# Substitutions in a minibinder against a cystatin domain-containing protein

The target is a cystatin domain-containing protein from Solanaceae.

Target sequence: MRTTAMRSFCPTEHRPLFFPIYYRQIEQSNGFDIYDYPGISSLAGIGPYPEFNEEAELLTELANRAIREYNEKECNVFKYKLLKIEKVNTQLTGYREYFMTVKVFNLTLATPIETFQIHAAKRVYNNDKFILCCRPKEEAADG

Starting binder sequence: MIERVHERFRRASKEEILAAIDRLEAEVEAAERAGDDERYHSSAAQANYLAFLLLGRRNGPSPERALELFPEEMARMQ

Folding the sequences together gives this model.
């Protein structure tokens, strides 16, 4: 008698407070850090994209554009270069949106590694691309 | 019941909704300790809905929708 399906990986650990927990993670990190993803699909919107290396060419292009634009803004004392894309969250709206956490090298100080957060988007049906946000990641603070 | 929660909070500020969520989360914990399953599920559903409402506000018009509504502004971003 085989009544147990070992592949039935049911995420029946439905937390009764899923959306408040998810909202706080998204709000606290502006979409960049999701550390307790309960497995509910597109209803939540933003989710981790661990297979992002399958789009490495696109994501590298977007990240380089974002960093170039950041370097060109007035008041920038430092110039940066992309080292690697550390992690990506995605959201599908009318666009495929990427929330990228990247490591960069500070060319001005020649010190090794800082972290930036880049929010970019690409239209699903053509090559329209947008950089929505590019900023240094703020380190944890007390409050 | 959710329809009434929607009407009460549809125009509420983010801060008001978050305060309501905090109160509902405390109610979920109290109901759990008391073994009150009806209150537990009702309070959790309301908290979930309010957070879902805040998620909807955060996801303004998509970039595609924004381009349709404000093409000149979007073109200047390129």
């Amino acid at each position: 008698m085989r009544t147990t399906a070992m592949r039935s990986f049911c995420p029946t650990e439905h937390r009764p407070l899923f959306f408040p927990i998810y909202y706080r993670q998204i709000e606290q990190s502006n979409g960049f850090d999701i550390y307790d993803y309960p497995g509910i699909s597109s209803l939540a919107g933003i989710g981790p994209y661990p297979e992002f290396n399958e789009e490495a060419e696109l994501l590298t292009e977007l990240a380089n554009r974002a960093i170039r634009e950041y370097n060109e803004k007035e008041c920038n004392v430092f110039k940066y270069k992309l080292l690697k894309i550390e992690k990506v969250n995605t959201q599908l709206t009318g666009y495929r949106e990427y929330f990228m956490t990247v490591k960069v090298f500070n060319l001005t100080l020649a010190t090794p590694i800082e972290t930036f957060q880049i929010h970019a988007a690409k239209r699903v049906y053509n090559n329209d691309k947008f950089i929505l946000c590019c900023r240094p990641k703020e380190e944890a603070a007390d409050g | 019941m959710i329809e009434r929660v929607h009407e009460r909070f549809r125009r509420a500020s983010k801060e008001e909704i978050l305060a309501a969520i905090d109160r509902l989360e405390a109610e979920v914990e109290a109901a759990e300790r008391a073994g009150d399953d009806e209150r537990y599920h009702s309070s959790a559903a309301q908290a979930n809905y309010l957070a879902f409402l805040l998620l909807g506000r955060r996801n303004g018009p998509s970039p595609e929708r924004a381009l349709e509504l404000f093409p000149e502004e979007m073109a200047r971003m390129q």

Nothing here comes from a binding experiment: every structure and every outcome is a prediction.

## p.Ala47Tyr

With p.Ala47Tyr, predicted binding comes out far weaker than for the incumbent, here the starting design. Ala47, in the binder's third helix, only grazes target Leu17 and Pro20. The mutant cannot be placed on the target with confidence, which suggests that the gap is too narrow for an aromatic ring. The starting design is retained.

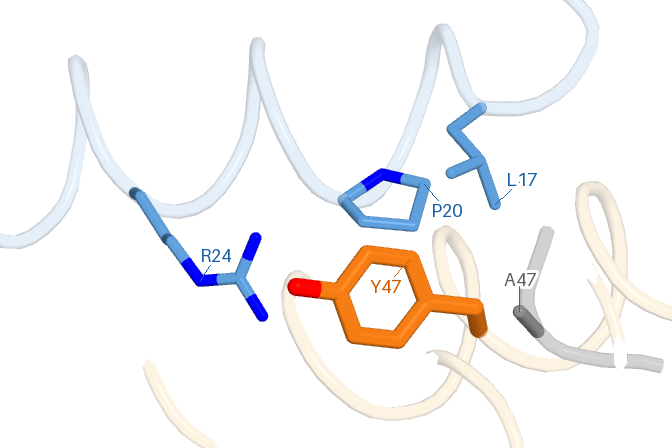
The p.Ala47Tyr mutant laid onto the earlier pose near Leu17, Pro20 and Arg24, with the old side chain in gray, the new one in orange and target residues in blue. Dashes in these pictures mark polar contacts in a single prediction; the text counts only contacts that most of the models share.

## p.Ala51Ile

With p.Ala51Ile, the computed affinity for the target falls sharply. Ala51, one turn further along the third helix, rests against target Phe19 and Pro20. Isoleucine is also nonpolar, yet no reliable pose emerges, probably because its bulk keeps the helix from approaching these rings. Alanine stays.

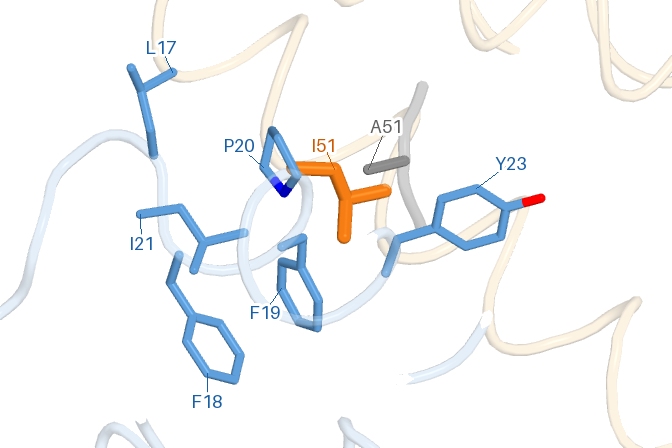
The p.Ala51Ile mutant laid onto the earlier pose near target Phe19, Pro20 and Tyr23.

## p.Val28Tyr

The p.Val28Tyr mutant is predicted to be a better binder. In the second helix, both valine and tyrosine lie against target Leu17, but neighbouring binder residues now gain contacts: His41 with target Pro16, Ala44 with Leu17 and Asn48 with Phe18. The broad ring may help settle this target loop against the binder. The mutant becomes the incumbent.

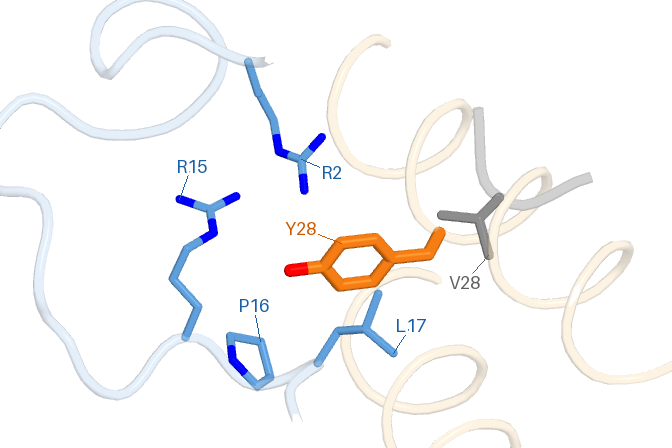
The p.Val28Tyr substitution with target Arg15, Pro16 and Leu17.

## p.Glu25Asp

With p.Glu25Asp, modelled binding is weaker than for the incumbent. Glu25, in the second helix, forms a salt bridge with target Arg24. Aspartate preserves the bridge, but the pose shifts. Being one methylene shorter, it may reach the arginine only at some cost to the fit elsewhere. Glutamate is kept.

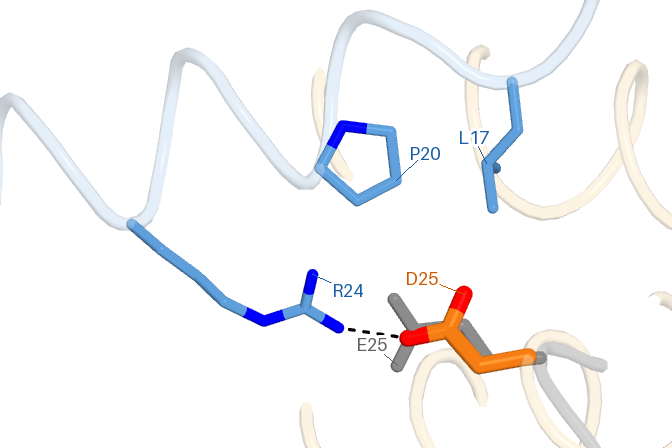
The p.Glu25Asp substitution with target Leu17, Pro20 and Arg24.

## p.Arg65Tyr

With p.Arg65Tyr, the predicted affinity stays about where it was. Arg65, in the fourth helix, has only a glancing contact with target Leu132, and tyrosine makes no consistent contact. Exchanging a charge for a ring seems to matter little this far toward the periphery. The incumbent stands.

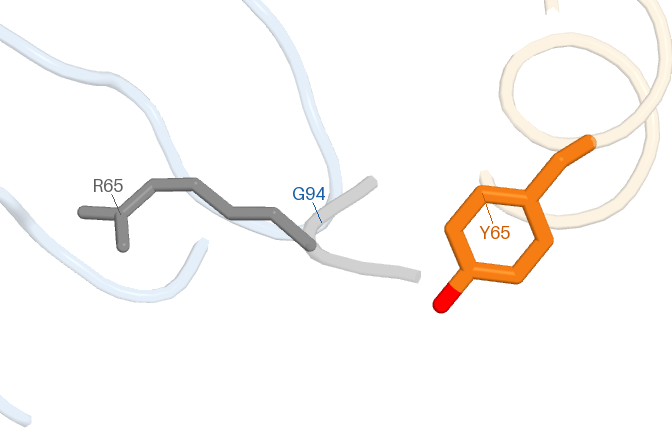
The p.Arg65Tyr substitution near target Gly94, with the old binder laid onto the new pose.

## p.Tyr40Met

The p.Tyr40Met substitution is probably neutral for computed binding. Tyr40, in the third helix, leans on target Pro16, whereas methionine finds no lasting partner. The pose shifts, and binder His41 and Asn48 lose their packing against target Pro16 and Phe18, respectively. The contacts do not explain why these losses are tolerated. Tyr40 remains.

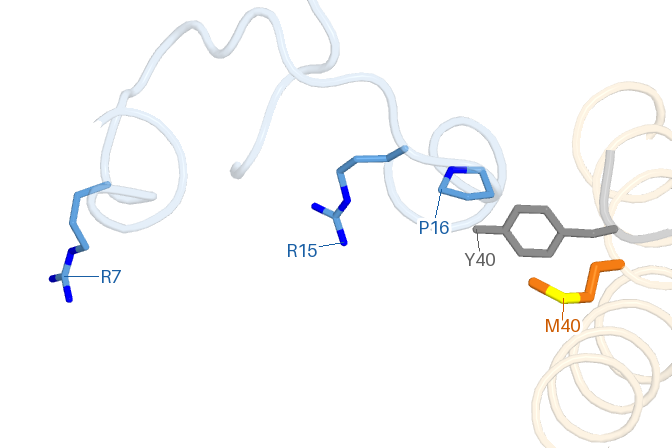
The p.Tyr40Met substitution with target Arg7, Arg15 and Pro16.

## p.Pro61Phe

With p.Pro61Phe, predicted binding comes out stronger than for the incumbent. Position 61 lies in the loop between the binder's third and fourth helices, and neither residue touches the target consistently at this stage. The pose does shift. Direct contacts cannot account for the gain, although removing proline's backbone constraint could let the loop rearrange. The substitution is carried forward alongside Tyr28.

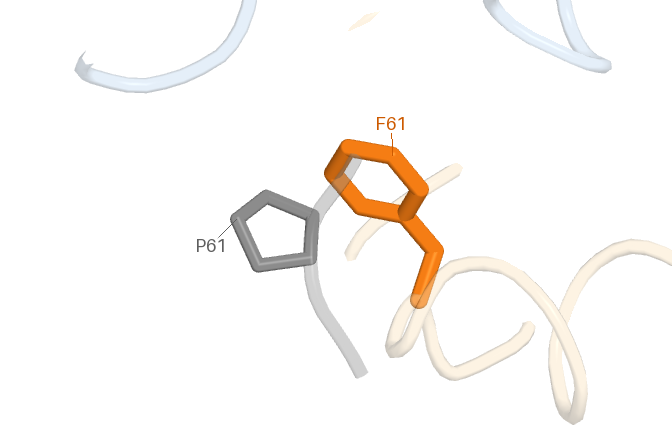
The p.Pro61Phe substitution, with the old binder laid onto the new pose and no target residue near enough to draw.

## p.Pro71Phe

With p.Pro71Phe, the modelled affinity rises markedly. Neither side chain at this fourth-helix position has a stable contact with the target. Elsewhere, binder Leu18 gains packing against target Tyr23, Phe52 meets target Ile40, and Asn59 forms a hydrogen bond to the backbone of target Leu43.

Proline lacks the amide hydrogen needed for regular helical bonding, so replacing it may improve the helix and the way the binder presents its surface. Internal packing by the new ring could also contribute. The incumbent is now p.Val28Tyr/p.Pro61Phe/p.Pro71Phe.

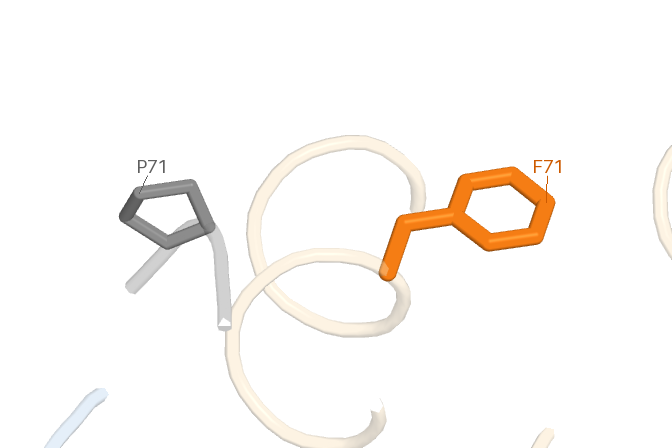
The p.Pro71Phe substitution, with the old binder laid onto the new pose and no target residue within drawing range.

## p.Asn59Trp

The p.Asn59Trp mutant is expected to be a worse binder. Asn59, at the end of the third helix, hydrogen-bonds to target Gln91 and to the backbone of Leu43 and Ala44, and also rests on Ala44. Tryptophan trades these interactions for packing against target Tyr22, Leu43, Gly45, Ile46 and Gln91.

Binder Phe52 loses target Ile40, while binder Glu73 exchanges a hydrogen bond to target Ser41 for one to the Ser42 backbone. Broader packing apparently fails to compensate for an amide that satisfies the loop's polar groups. Asparagine is kept.

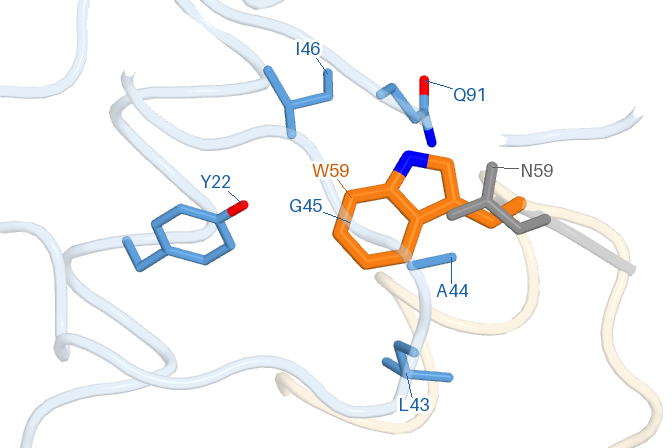
The p.Asn59Trp substitution with target Tyr22, Leu43, Ala44, Gly45, Ile46 and Gln91.

## p.Tyr28Trp

With p.Tyr28Trp, computed binding is weaker than for the incumbent. In the current complex, Tyr28 hydrogen-bonds to target Arg15 and covers Pro16 and Leu17. Tryptophan retains the packing but not the hydrogen bond. Also lost are the salt bridge from binder Glu32 to Arg15 and the contacts of binder His41 with Pro16 and Ala44 with Leu17. Tyrosine's size and hydroxyl seem better matched to this loop, and it stays.

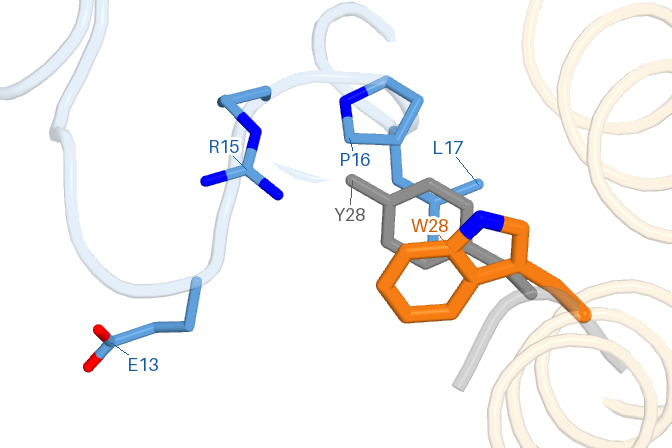
The p.Tyr28Trp substitution with target Glu13, Arg15, Pro16 and Leu17.

## p.Leu54Asp

With p.Leu54Asp, the predicted affinity drops steeply. Leu54, in the third helix, lies against target Tyr23. Aspartate still touches that residue and even adds a hydrogen bond. However, binder Leu55 loses target Tyr22 while gaining Leu43, and binder Phe52 and Asn59 lose their packing on target Ile40 and Ala44. Stripping water from a carboxylate in these nonpolar surroundings probably costs more than the new bond returns. Leucine is retained.

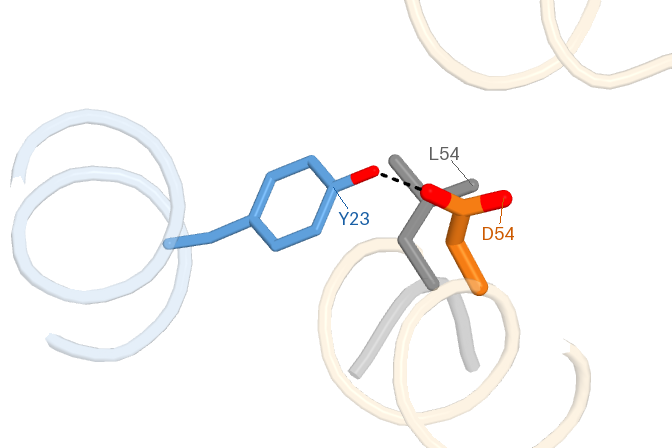
The p.Leu54Asp substitution with target Tyr23.

## p.Phe61Tyr

The p.Phe61Tyr substitution is predicted to be roughly neutral. In the present incumbent, the loop residue Phe61 does reach the target, at Leu43, and tyrosine makes the same contact. The shared ring appears sufficient, with no evident role for the hydroxyl. Phe61 remains.

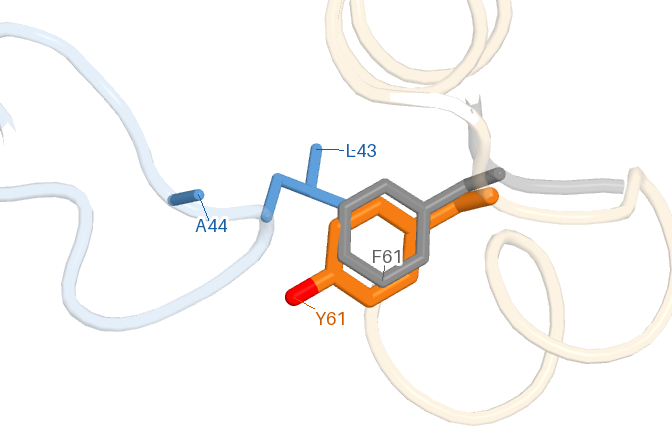
The p.Phe61Tyr substitution with target Leu43 and Ala44.

## p.Ala51Met

With p.Ala51Met, modelled binding comes out much weaker than for the incumbent. Methionine keeps alanine's contacts with target Phe19 and Pro20 and extends to Tyr23. In turn, binder Leu54 loses Tyr23, binder Lys14 loses its salt bridge to target Glu27, and binder Asn59 no longer bonds to the target Ala44 backbone. Together with the isoleucine result, this suggests that even a flexible side chain of this size wedges the surfaces apart. Alanine stays.

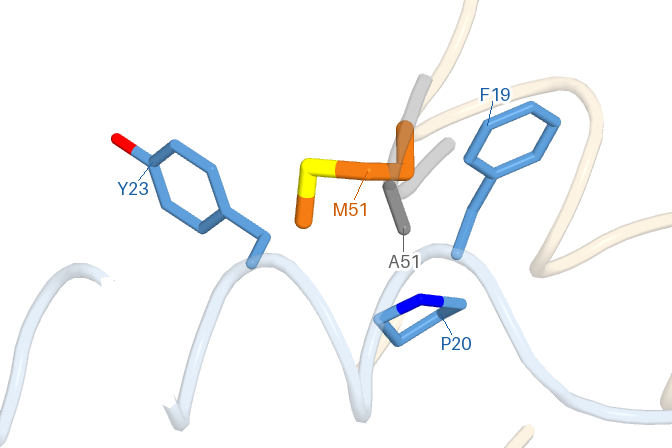
The p.Ala51Met substitution with target Phe19, Pro20 and Tyr23.

## p.Leu18Val

With p.Leu18Val, the computed affinity is essentially unchanged. Leu18, in the second helix, touches target Tyr23, a contact the shorter valine does not maintain. It may be dispensable because binder Leu54 and Leu55 also cover that ring. The substitution is not adopted.

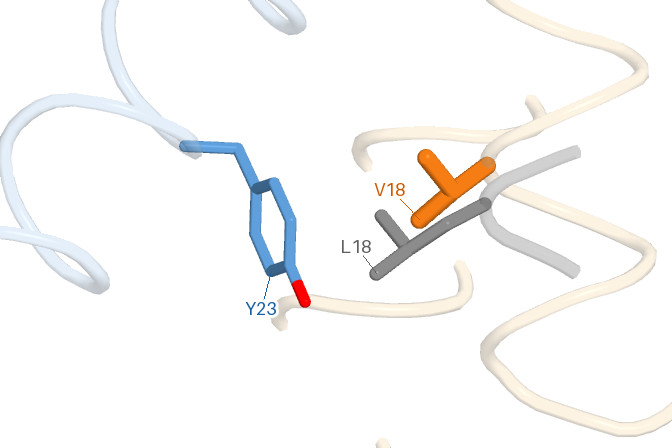
The p.Leu18Val substitution with target Tyr23.

## p.Tyr28Arg

The p.Tyr28Arg mutant is expected to be a far worse binder. Arginine holds none of tyrosine's contacts with target Arg15, Pro16 and Leu17. Binder Glu32 loses its salt bridge to Arg15, and binder Tyr40 and His41 both let go of Pro16. Likely causes are the missing aromatic surface and a positive charge placed beside the target's own arginine. Tyr28 is kept.

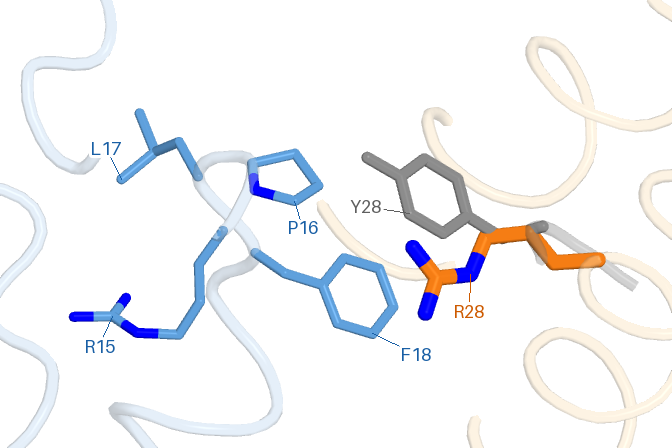
The p.Tyr28Arg substitution with target Arg15, Pro16, Leu17 and Phe18.

## p.Met74Phe

With p.Met74Phe, predicted binding is weaker than for the incumbent. Met74, in the fourth helix, sits against target Phe18, whereas phenylalanine makes no persistent contact. Binder Phe52 and Asn59 lose their packing on target Ile40 and Ala44, and binder Glu73 loses its bond to the target Ser41 backbone. A rigid ring may fit poorly where methionine can bend, unsettling the adjacent surface. Methionine remains.

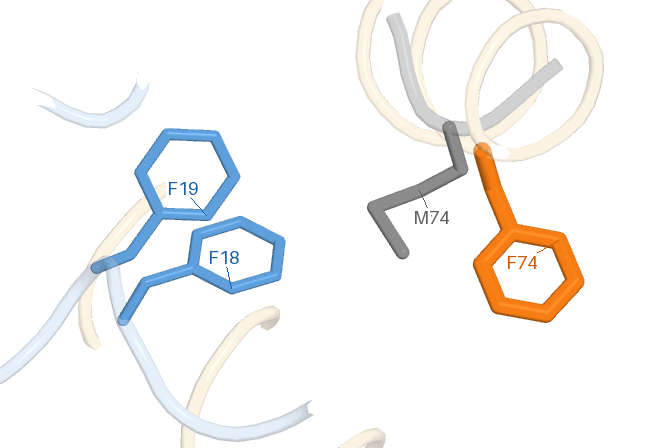
The p.Met74Phe substitution with target Phe18 and Phe19.

## p.Ala47Ser

With p.Ala47Ser, the modelled affinity holds about steady. Like alanine, serine only brushes target Leu17 and Pro20. Given the earlier result with tyrosine, small size seems to matter more here than polarity. The incumbent is unchanged.

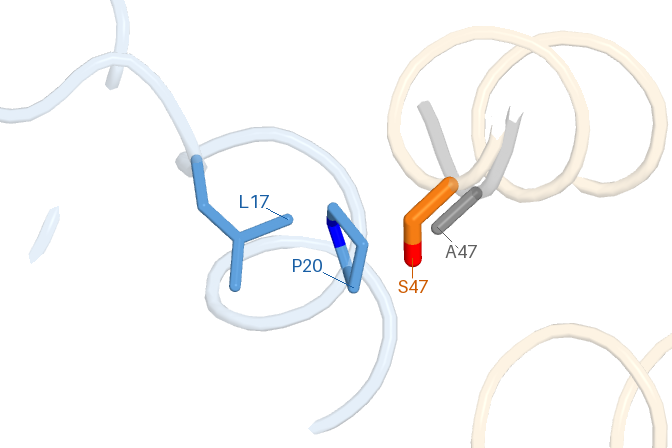
The p.Ala47Ser substitution with target Leu17 and Pro20.

## Resulting design

The best design overall is p.Val28Tyr/p.Pro61Phe/p.Pro71Phe. It is predicted to bind far better than the starting design, and its interface is modelled with confidence.

Final binder sequence: MIERVHERFRRASKEEILAAIDRLEAEYEAAERAGDDERYHSSAAQANYLAFLLLGRRNGFSPERALELFFEEMARMQ

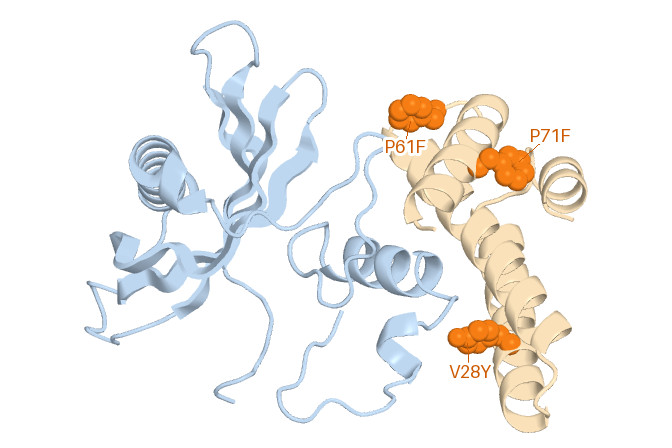
The whole final complex, with the target in pale blue, the binder in pale orange and the side chains that differ from the start as orange spheres.

## What the target wants from a binder

The predictions favor close, largely nonpolar packing along the target's Arg15–Phe18 loop and the helix that follows. Of the residues tried at binder position 28, tyrosine does best, covering target Pro16 and Leu17 and bonding to Arg15. Binder Asn48 ties down the backbone of target Pro16, Phe18 and Phe19, although it is not varied here. Position 51 favors alanine against target Phe19 and Pro20, and position 47 accepts alanine or serine. Nonpolar Phe52, Leu54 and Leu55 of the binder cover target Phe19, Tyr22 and Tyr23, with flexible Met74 against target Phe18.

Around this core, the models favor polar groups with suitable reach: binder Glu25 for target Arg24, and binder Asn59 for target Gln91 and the Leu43–Ala44 backbone. Further salt bridges join binder Lys14 and Arg58 to target Glu27, Asp22 to Arg24, and Glu32 to Arg15. Phenylalanine is preferred to proline at binder positions 61 and 71, the latter apparently acting indirectly, and tyrosine serves about equally at 61. Positions 18, 40 and 65 tolerate the replacements tried.

The predictions disfavor bulk at binder positions 47 and 51, arginine or tryptophan at 28, aspartate at 25 or 54, tryptophan at 59 and phenylalanine at 74. A new local contact is unlikely to help if it loosens the neighbouring ones.